# Editing an antibody Fv against a YCII-related protein

The binder, an antibody Fv, covers a helix rich in alanine and arginine, the neighboring strands and acidic loops on a YCII-related domain-containing protein from Actinomycetes.

Target sequence: MNHYLLIYGRREGRLLAQEEFRDGRAALRGRFAAEARYADDPDVEVVVLGSRSLEGLKKTHARYFASVQDIAASALR

Starting design: VH: QVQLQQSGPRLVRPSQTLSLTCAISGDSVSSVIQDWNWIRQSPSRGLEWLGYTLYRSSWKNDYAVSVKSRITVNPDTSRNQFTLQLNSVTPEDTALYYCARIEITPYFGYWGQGTLVTVSS VL: QSALTQPASVSGSPGQSITISCTGTSSDSRLQIIVSWYQQHPDKAPKVLLYYADLRASGVSSRFSGSKSGNTASLTISGLQAEDQADYHCSSLLGGNRYVFGGGTKLTVL

Computed backbone of the complex, before any changes:
Amino acid sequence: MNHYLLIYGRREGRLLAQEEFRDGRAALRGRFAAEARYADDPDVEVVVLGSRSLEGLKKTHARYFASVQDIAASALR
Amino acid sequence: QVQLQQSGPRLVRPSQTLSLTCAISGDSVSSVIQDWNWIRQSPSRGLEWLGYTLYRSSWKNDYAVSVKSRITVNPDTSRNQFTLQLNSVTPEDTALYYCARIEITPYFGYWGQGTLVTVSS
Amino acid sequence: QSALTQPASVSGSPGQSITISCTGTSSDSRLQIIVSWYQQHPDKAPKVLLYYADLRASGVSSRFSGSKSGNTASLTISGLQAEDQADYHCSSLLGGNRYVFGGGTKLTVL
């Protein structure tokens, strides 16, 4: 079981950063640090998610991994 | 591979402005989430964080309280670099100056080579 | 004035273990969560050893370990080698986006 710290930019519509941890406590430390760092930015979402692999995580939480081009293409209606 | 290359003068007179440049390769100064920092080191003060520039929808800055009234850190997207300006320098500003990129985790993972700046008459 | 206090110097013999402390002088509890440690050899930029108090950066020997308790983080170097003779700096994040360093510790290997 791996733990993924994801930093998602709602304004950008994409993942700004990710980090993998084997230790869930380390992932939670990373979450608290990132929440403190971006506390004044309401468009930054910080989450920790558990998964056996990154591929599995991409399937279950696809919205974090959508490309900017995909979002721009959908918005041109 | 991210690399940071510094340039600038090594001698500055008291009351003048210290200006240093950090050129970036392997990344963009306008990359979101990355803070582009200046840090200095002296025997009496050790390592001292000075400030950063960051692109997050707009350019943002924060500076150490000790230098806040005299410092500016500016990006230059056309040259892919960022600069330090420190006004009204005194001999106490003599130090080895580094540029550095902070990592998300956060720690300074990439450092420039360092520039020793002497402030004297 | 640094918000993080380190001893000015420590020494040890080859094969011994030593511990370097980094103590917060403020009530900012976040200093204990995001502490990083750097090794600096003469005429070189600092190189990260540990982050989040106890996680090793890529390529860092398991001889380097970290811990935290209350307002104090510790770097322990086991099996001291001559190449470990260097300056060691702790750092933390203060107030979200402001980074602070400890005063630094000179390690001598005798």

All structures and outcomes here are computed predictions, not laboratory measurements. Numbering is sequential along each chain. Binder residues are marked heavy or light, and unmarked residues belong to the target.

## Step 1: heavy R56Y/light D54E

Heavy R56 in CDR-H2 forms salt bridges with E12 and D41, and light D54 in CDR-L2 forms one with R29. The variant comes out behind the starting design in the prediction and is dropped. It cannot be placed reliably on the target, but removing a positive charge beside acidic loops is a plausible cost.

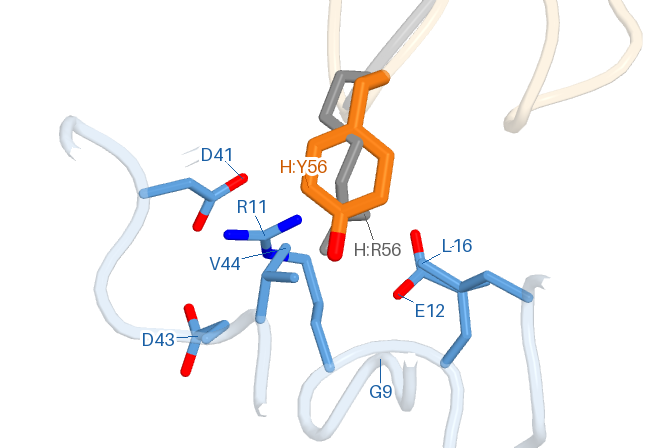
Heavy R56Y near E12 and D41, with the old side chain gray, the new one orange and target residues blue. These views use one predicted model apiece and draw its polar contacts as dashes; the text goes by what most predictions agree on, which may be fewer bonds.

## Step 2: heavy D35T/light G96R

Heavy D35 in CDR-H1 pairs with R37, while light G96 in CDR-L3 grazes A36. These edits are predicted to improve binding, and the variant becomes the current lead. Heavy T35 gives up the salt bridge, but light R96 forms another with D40 and a backbone hydrogen bond with A36, probably outweighing that loss.

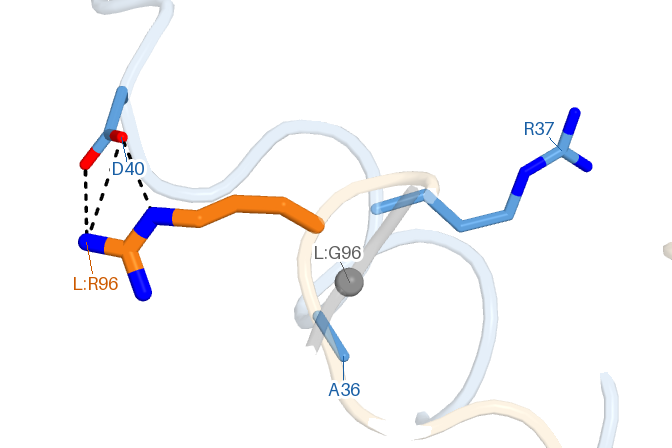
Light G96R with A36, R37 and D40.

## Step 3: heavy R56N/light L31V

Heavy R56 bridges E12 and D41, and light L31 in CDR-L1 rests against A36. The pair is computed to be unfavorable and is discarded. Neutral asparagine only skims the two acids, and the shorter valine loses A36, so either edit could be responsible.

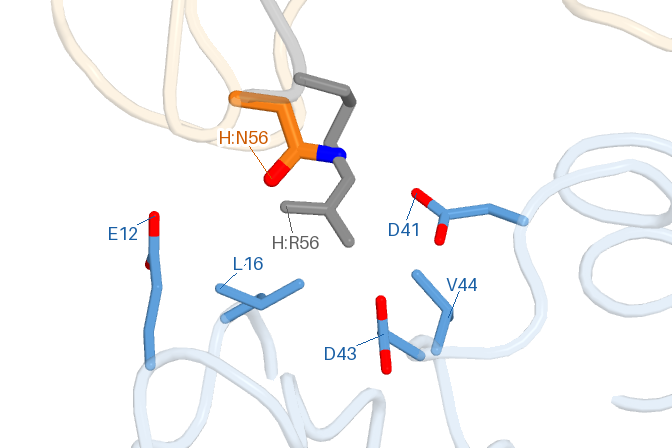
Heavy R56N beside E12 and D41.

## Step 4: light I33D/L93F

Light I33 in CDR-L1 lies against R29, and light L93 in CDR-L3 against A33 and R37. The variant is predicted to bind more tightly and takes the lead. Aspartate adds a salt bridge to R29, while phenylalanine extends the packing to A36. Both charge pairing and broader helix coverage may contribute.

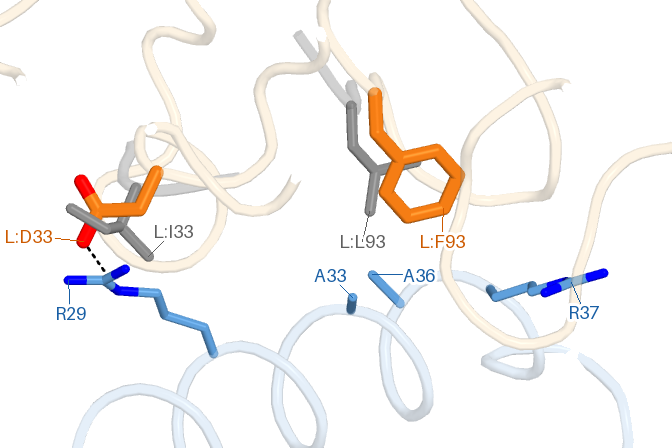
Light I33D/L93F with R29, A33, A36 and R37.

## Step 5: light L55V/N97G

Light L55 in CDR-L2 brushes F21 and A26, and light N97 in CDR-L3 hydrogen-bonds to R37. Together the edits are expected to hurt, so the current lead stands. Valine no longer reaches F21 and glycine loses R37, suggesting that the smaller residues leave useful surface uncovered.

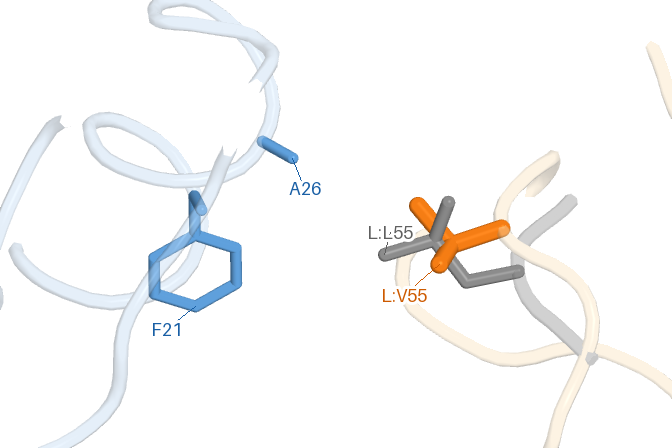
Light L55V near F21 and A26.

## Step 6: heavy E103Q/I104S/T105I

In CDR-H3, heavy E103 and heavy I104 make backbone hydrogen bonds to R37. Heavy I104 also contacts A17, and heavy T105 hydrogen-bonds to E19. The triple edit comes out ahead in the prediction and is kept. Serine takes over the E19 bond, heavy I105 leans on E19, and the R37 bonds persist. This redistribution of polar and nonpolar groups may fit the surface better.

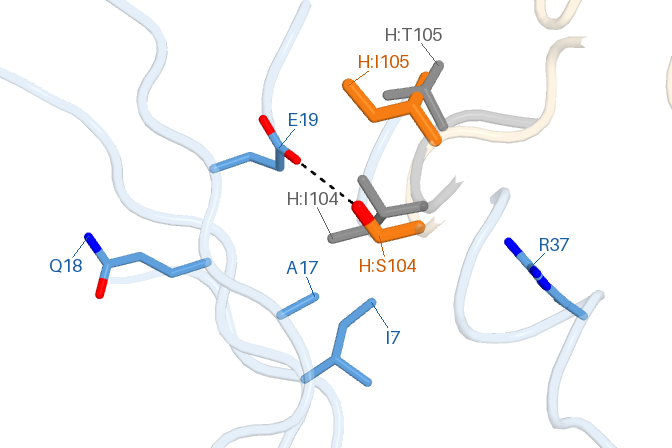
Heavy I104S/T105I with A17, E19 and R37.

## Step 7: heavy L54Y/S57G

In CDR-H2, heavy L54 has no stable target contact, and heavy S57 hydrogen-bonds to R11. Predicted binding is essentially unchanged, and neither edit is retained. Tyrosine just reaches Y38, and glycine gives up the R11 bond. Both effects may be small, or they may cancel.

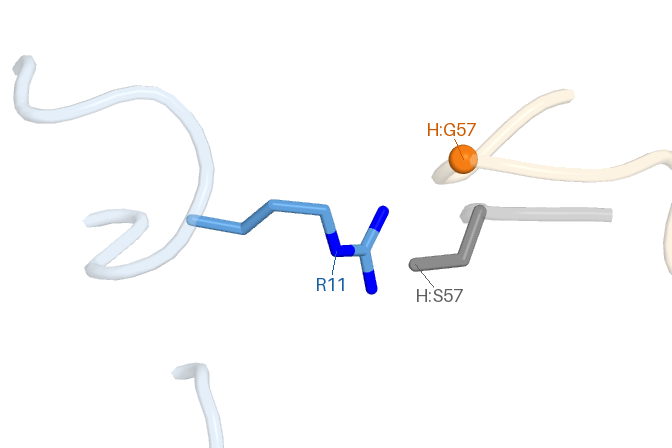
Heavy S57G beside R11.

## Step 8: heavy R56S/light L55V

Heavy R56 pairs with E12 and D41, close to the like-charged R11, while light L55 now sits against F21. The variant is predicted to bind more weakly and is set aside. Serine offers only a hydrogen bond to D41, probably a poor substitute for salt bridges, and valine again misses F21.

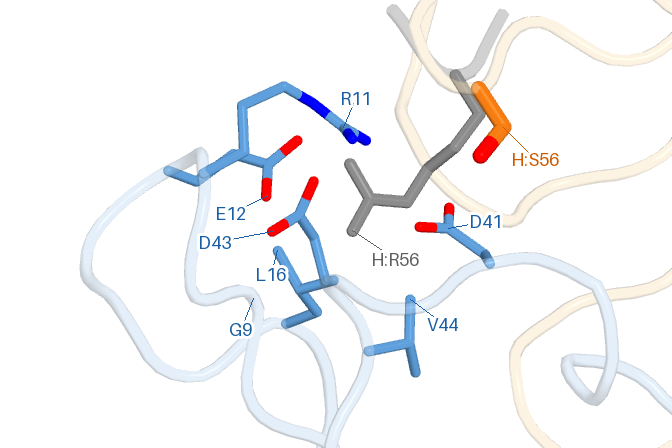
Heavy R56S among R11, E12 and D41.

## Step 9: light R96F/N97Y

Light R96 forms a salt bridge with D40, and light N97 hydrogen-bonds to R37. The edits are predicted to impair binding severely and are rejected. Both rings find packing, phenylalanine on A39 and D40 and tyrosine on R37 and Y38, but this apparently cannot replace the polar bonds. Heavy K60 picks up D40, while light D33 loses its bridge to R29.

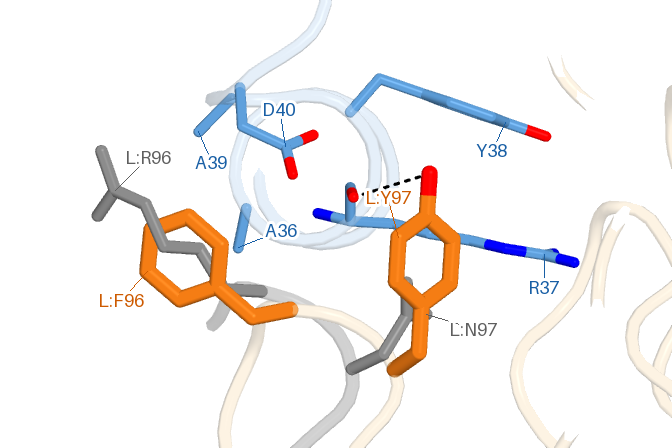
Light R96F/N97Y along A36 to D40.

## Step 10: heavy V32P/L54Y

Heavy V32 in CDR-H1 contacts L16, while heavy L54 lacks a consistent partner. The prediction puts the variant about level with the current lead, which stays. Proline preserves the L16 contact and tyrosine again only grazes Y38, which likely explains the lack of change.

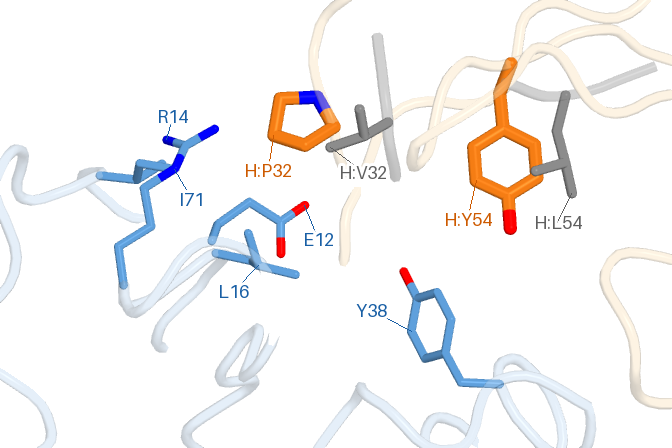
Heavy V32P/L54Y with L16 and Y38.

## Step 11: heavy I33F/light R30W

Heavy I33 in CDR-H1 nestles among I7, A17 and Y38, its backbone bonded to R37. Light R30 in CDR-L1 touches F32 and pairs with E35. The combination is computed to be unfavorable and is not kept. Phenylalanine shifts toward L15 and L16, away from R37 and Y38, and tryptophan makes no lasting contact. The rings may be too bulky, and the E35 salt bridge is gone.

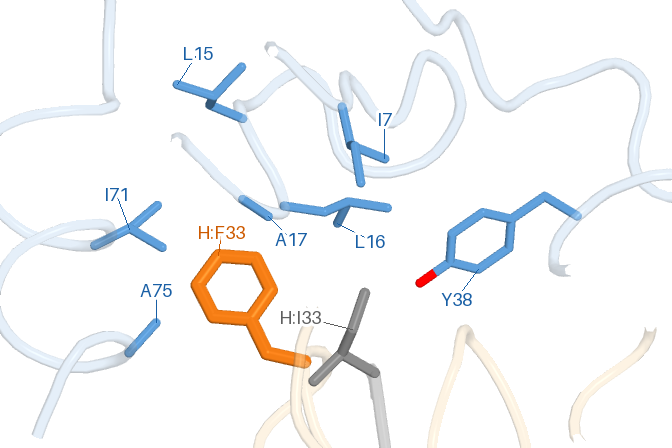
Heavy I33F with I7, L15, L16, A17 and Y38.

## Step 12: heavy I102P/light N97G

Heavy I102 in CDR-H3 has marginal contact with R37, to which light N97 hydrogen-bonds. These edits are expected to help, and both carry forward. Neither new residue engages the target much, but heavy I105 now settles onto A33, A34 and R37. Proline may reshape the loop while glycine makes room. Light N97G also appeared in the losing step 5, so its value may depend on its surroundings.

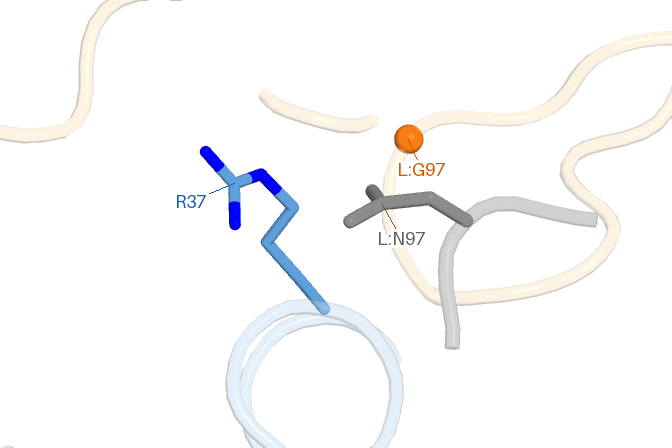
Light N97G beside R37.

## Step 13: heavy Q103E/I105T

These edits restore two starting residues. Heavy Q103 now has no persistent contact, whereas heavy I105 covers A33, A34 and R37. The variant falls far behind in the prediction and is dropped. No reliable binding arrangement emerges. Threonine may be too small and polar for the alanine patch, though the added negative charge could also matter.

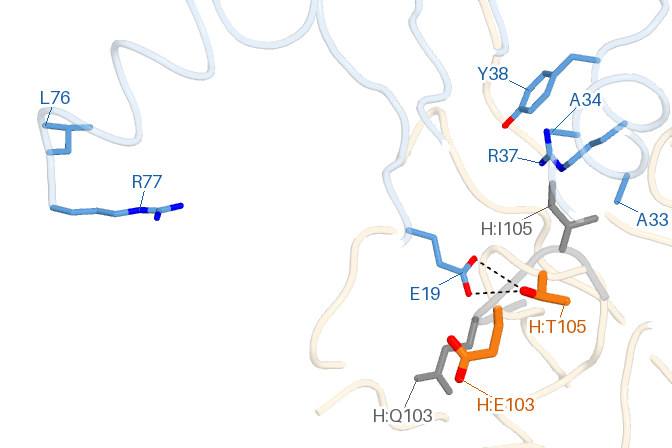
Heavy Q103E/I105T with E19, A33, A34 and R37.

## Step 14: light I34T/A53W

Light I34 in CDR-L1 lies across R29 and A33, and light A53 in CDR-L2 just reaches R29. The pair is computed to be strongly unfavorable and is discarded. Tryptophan presses against R29, threonine only skims A33, and the binder shifts, costing heavy I33 its R37 and Y38 contacts. Crowding and lost hydrophobic contact are both plausible causes.

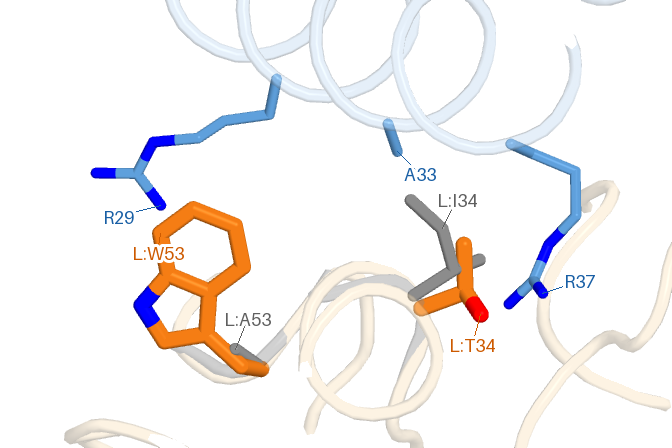
Light I34T/A53W near R29, A33 and R37, with the old binder laid onto the new pose.

## Step 15: heavy P102W/light F93Y

Heavy P102 makes no regular target contact, while light F93 covers A33 and R37. Much weaker binding is predicted, and the current lead stays. The complex is too uncertain to assign contacts. Tryptophan could distort CDR-H3, or the tyrosine hydroxyl could be buried without a partner.

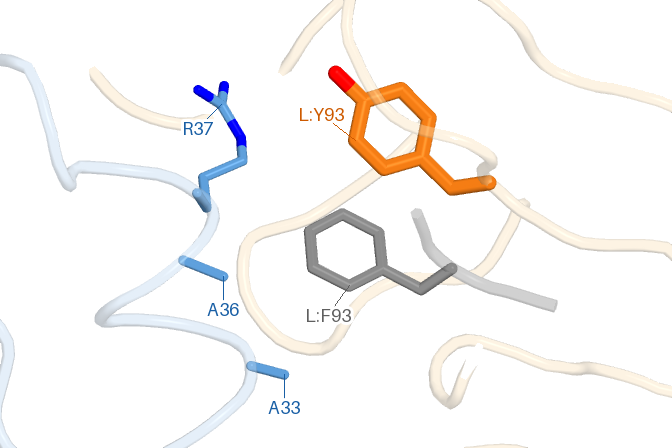
Light F93Y with A33, A36 and R37.

## The final design

The best design comes from step 12 and is far ahead of the start in the prediction, with a confidently modelled interface. It carries heavy D35T/I102P/E103Q/I104S/T105I and light I33D/L93F/G96R/N97G.

Final sequence: VH: QVQLQQSGPRLVRPSQTLSLTCAISGDSVSSVIQTWNWIRQSPSRGLEWLGYTLYRSSWKNDYAVSVKSRITVNPDTSRNQFTLQLNSVTPEDTALYYCARPQSIPYFGYWGQGTLVTVSS VL: QSALTQPASVSGSPGQSITISCTGTSSDSRLQDIVSWYQQHPDKAPKVLLYYADLRASGVSSRFSGSKSGNTASLTISGLQAEDQADYHCSSFLGRGRYVFGGGTKLTVL

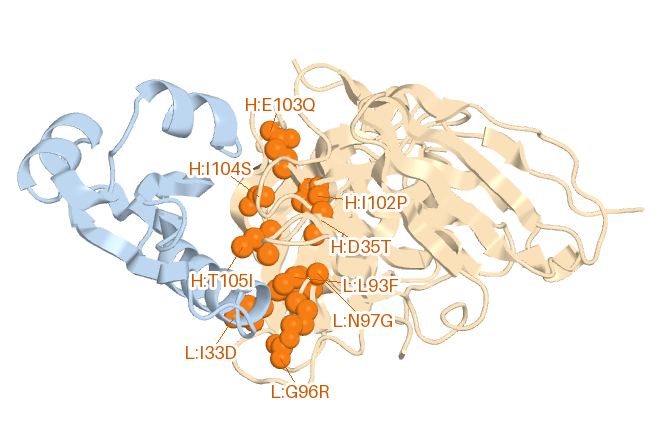
The final complex, with the target pale blue, the binder pale orange and side chains that differ from the start as orange spheres.

## What this target wants from a binder

The predictions favor hydrophobic cover over the helix around A33, supplied by heavy I105, light I34, light Y52 and light F93. Nearby, they favor aliphatic side chains at heavy 33 against Y38 and at light 55, long enough to reach F21, along with a hydroxyl for E19 at heavy 104.

Around this core they favor complementary charges: arginine at heavy 56 for E12 and D41, at light 96 for D40 and at light 30 for E35, and aspartate at light 33 and light 54 for R29.

They disfavor replacing those arginines with neutral residues, putting threonine at heavy 105 or light 34, and introducing tryptophan at light 53 or heavy 102. Because every step combines edits, these preferences for single positions remain inferences.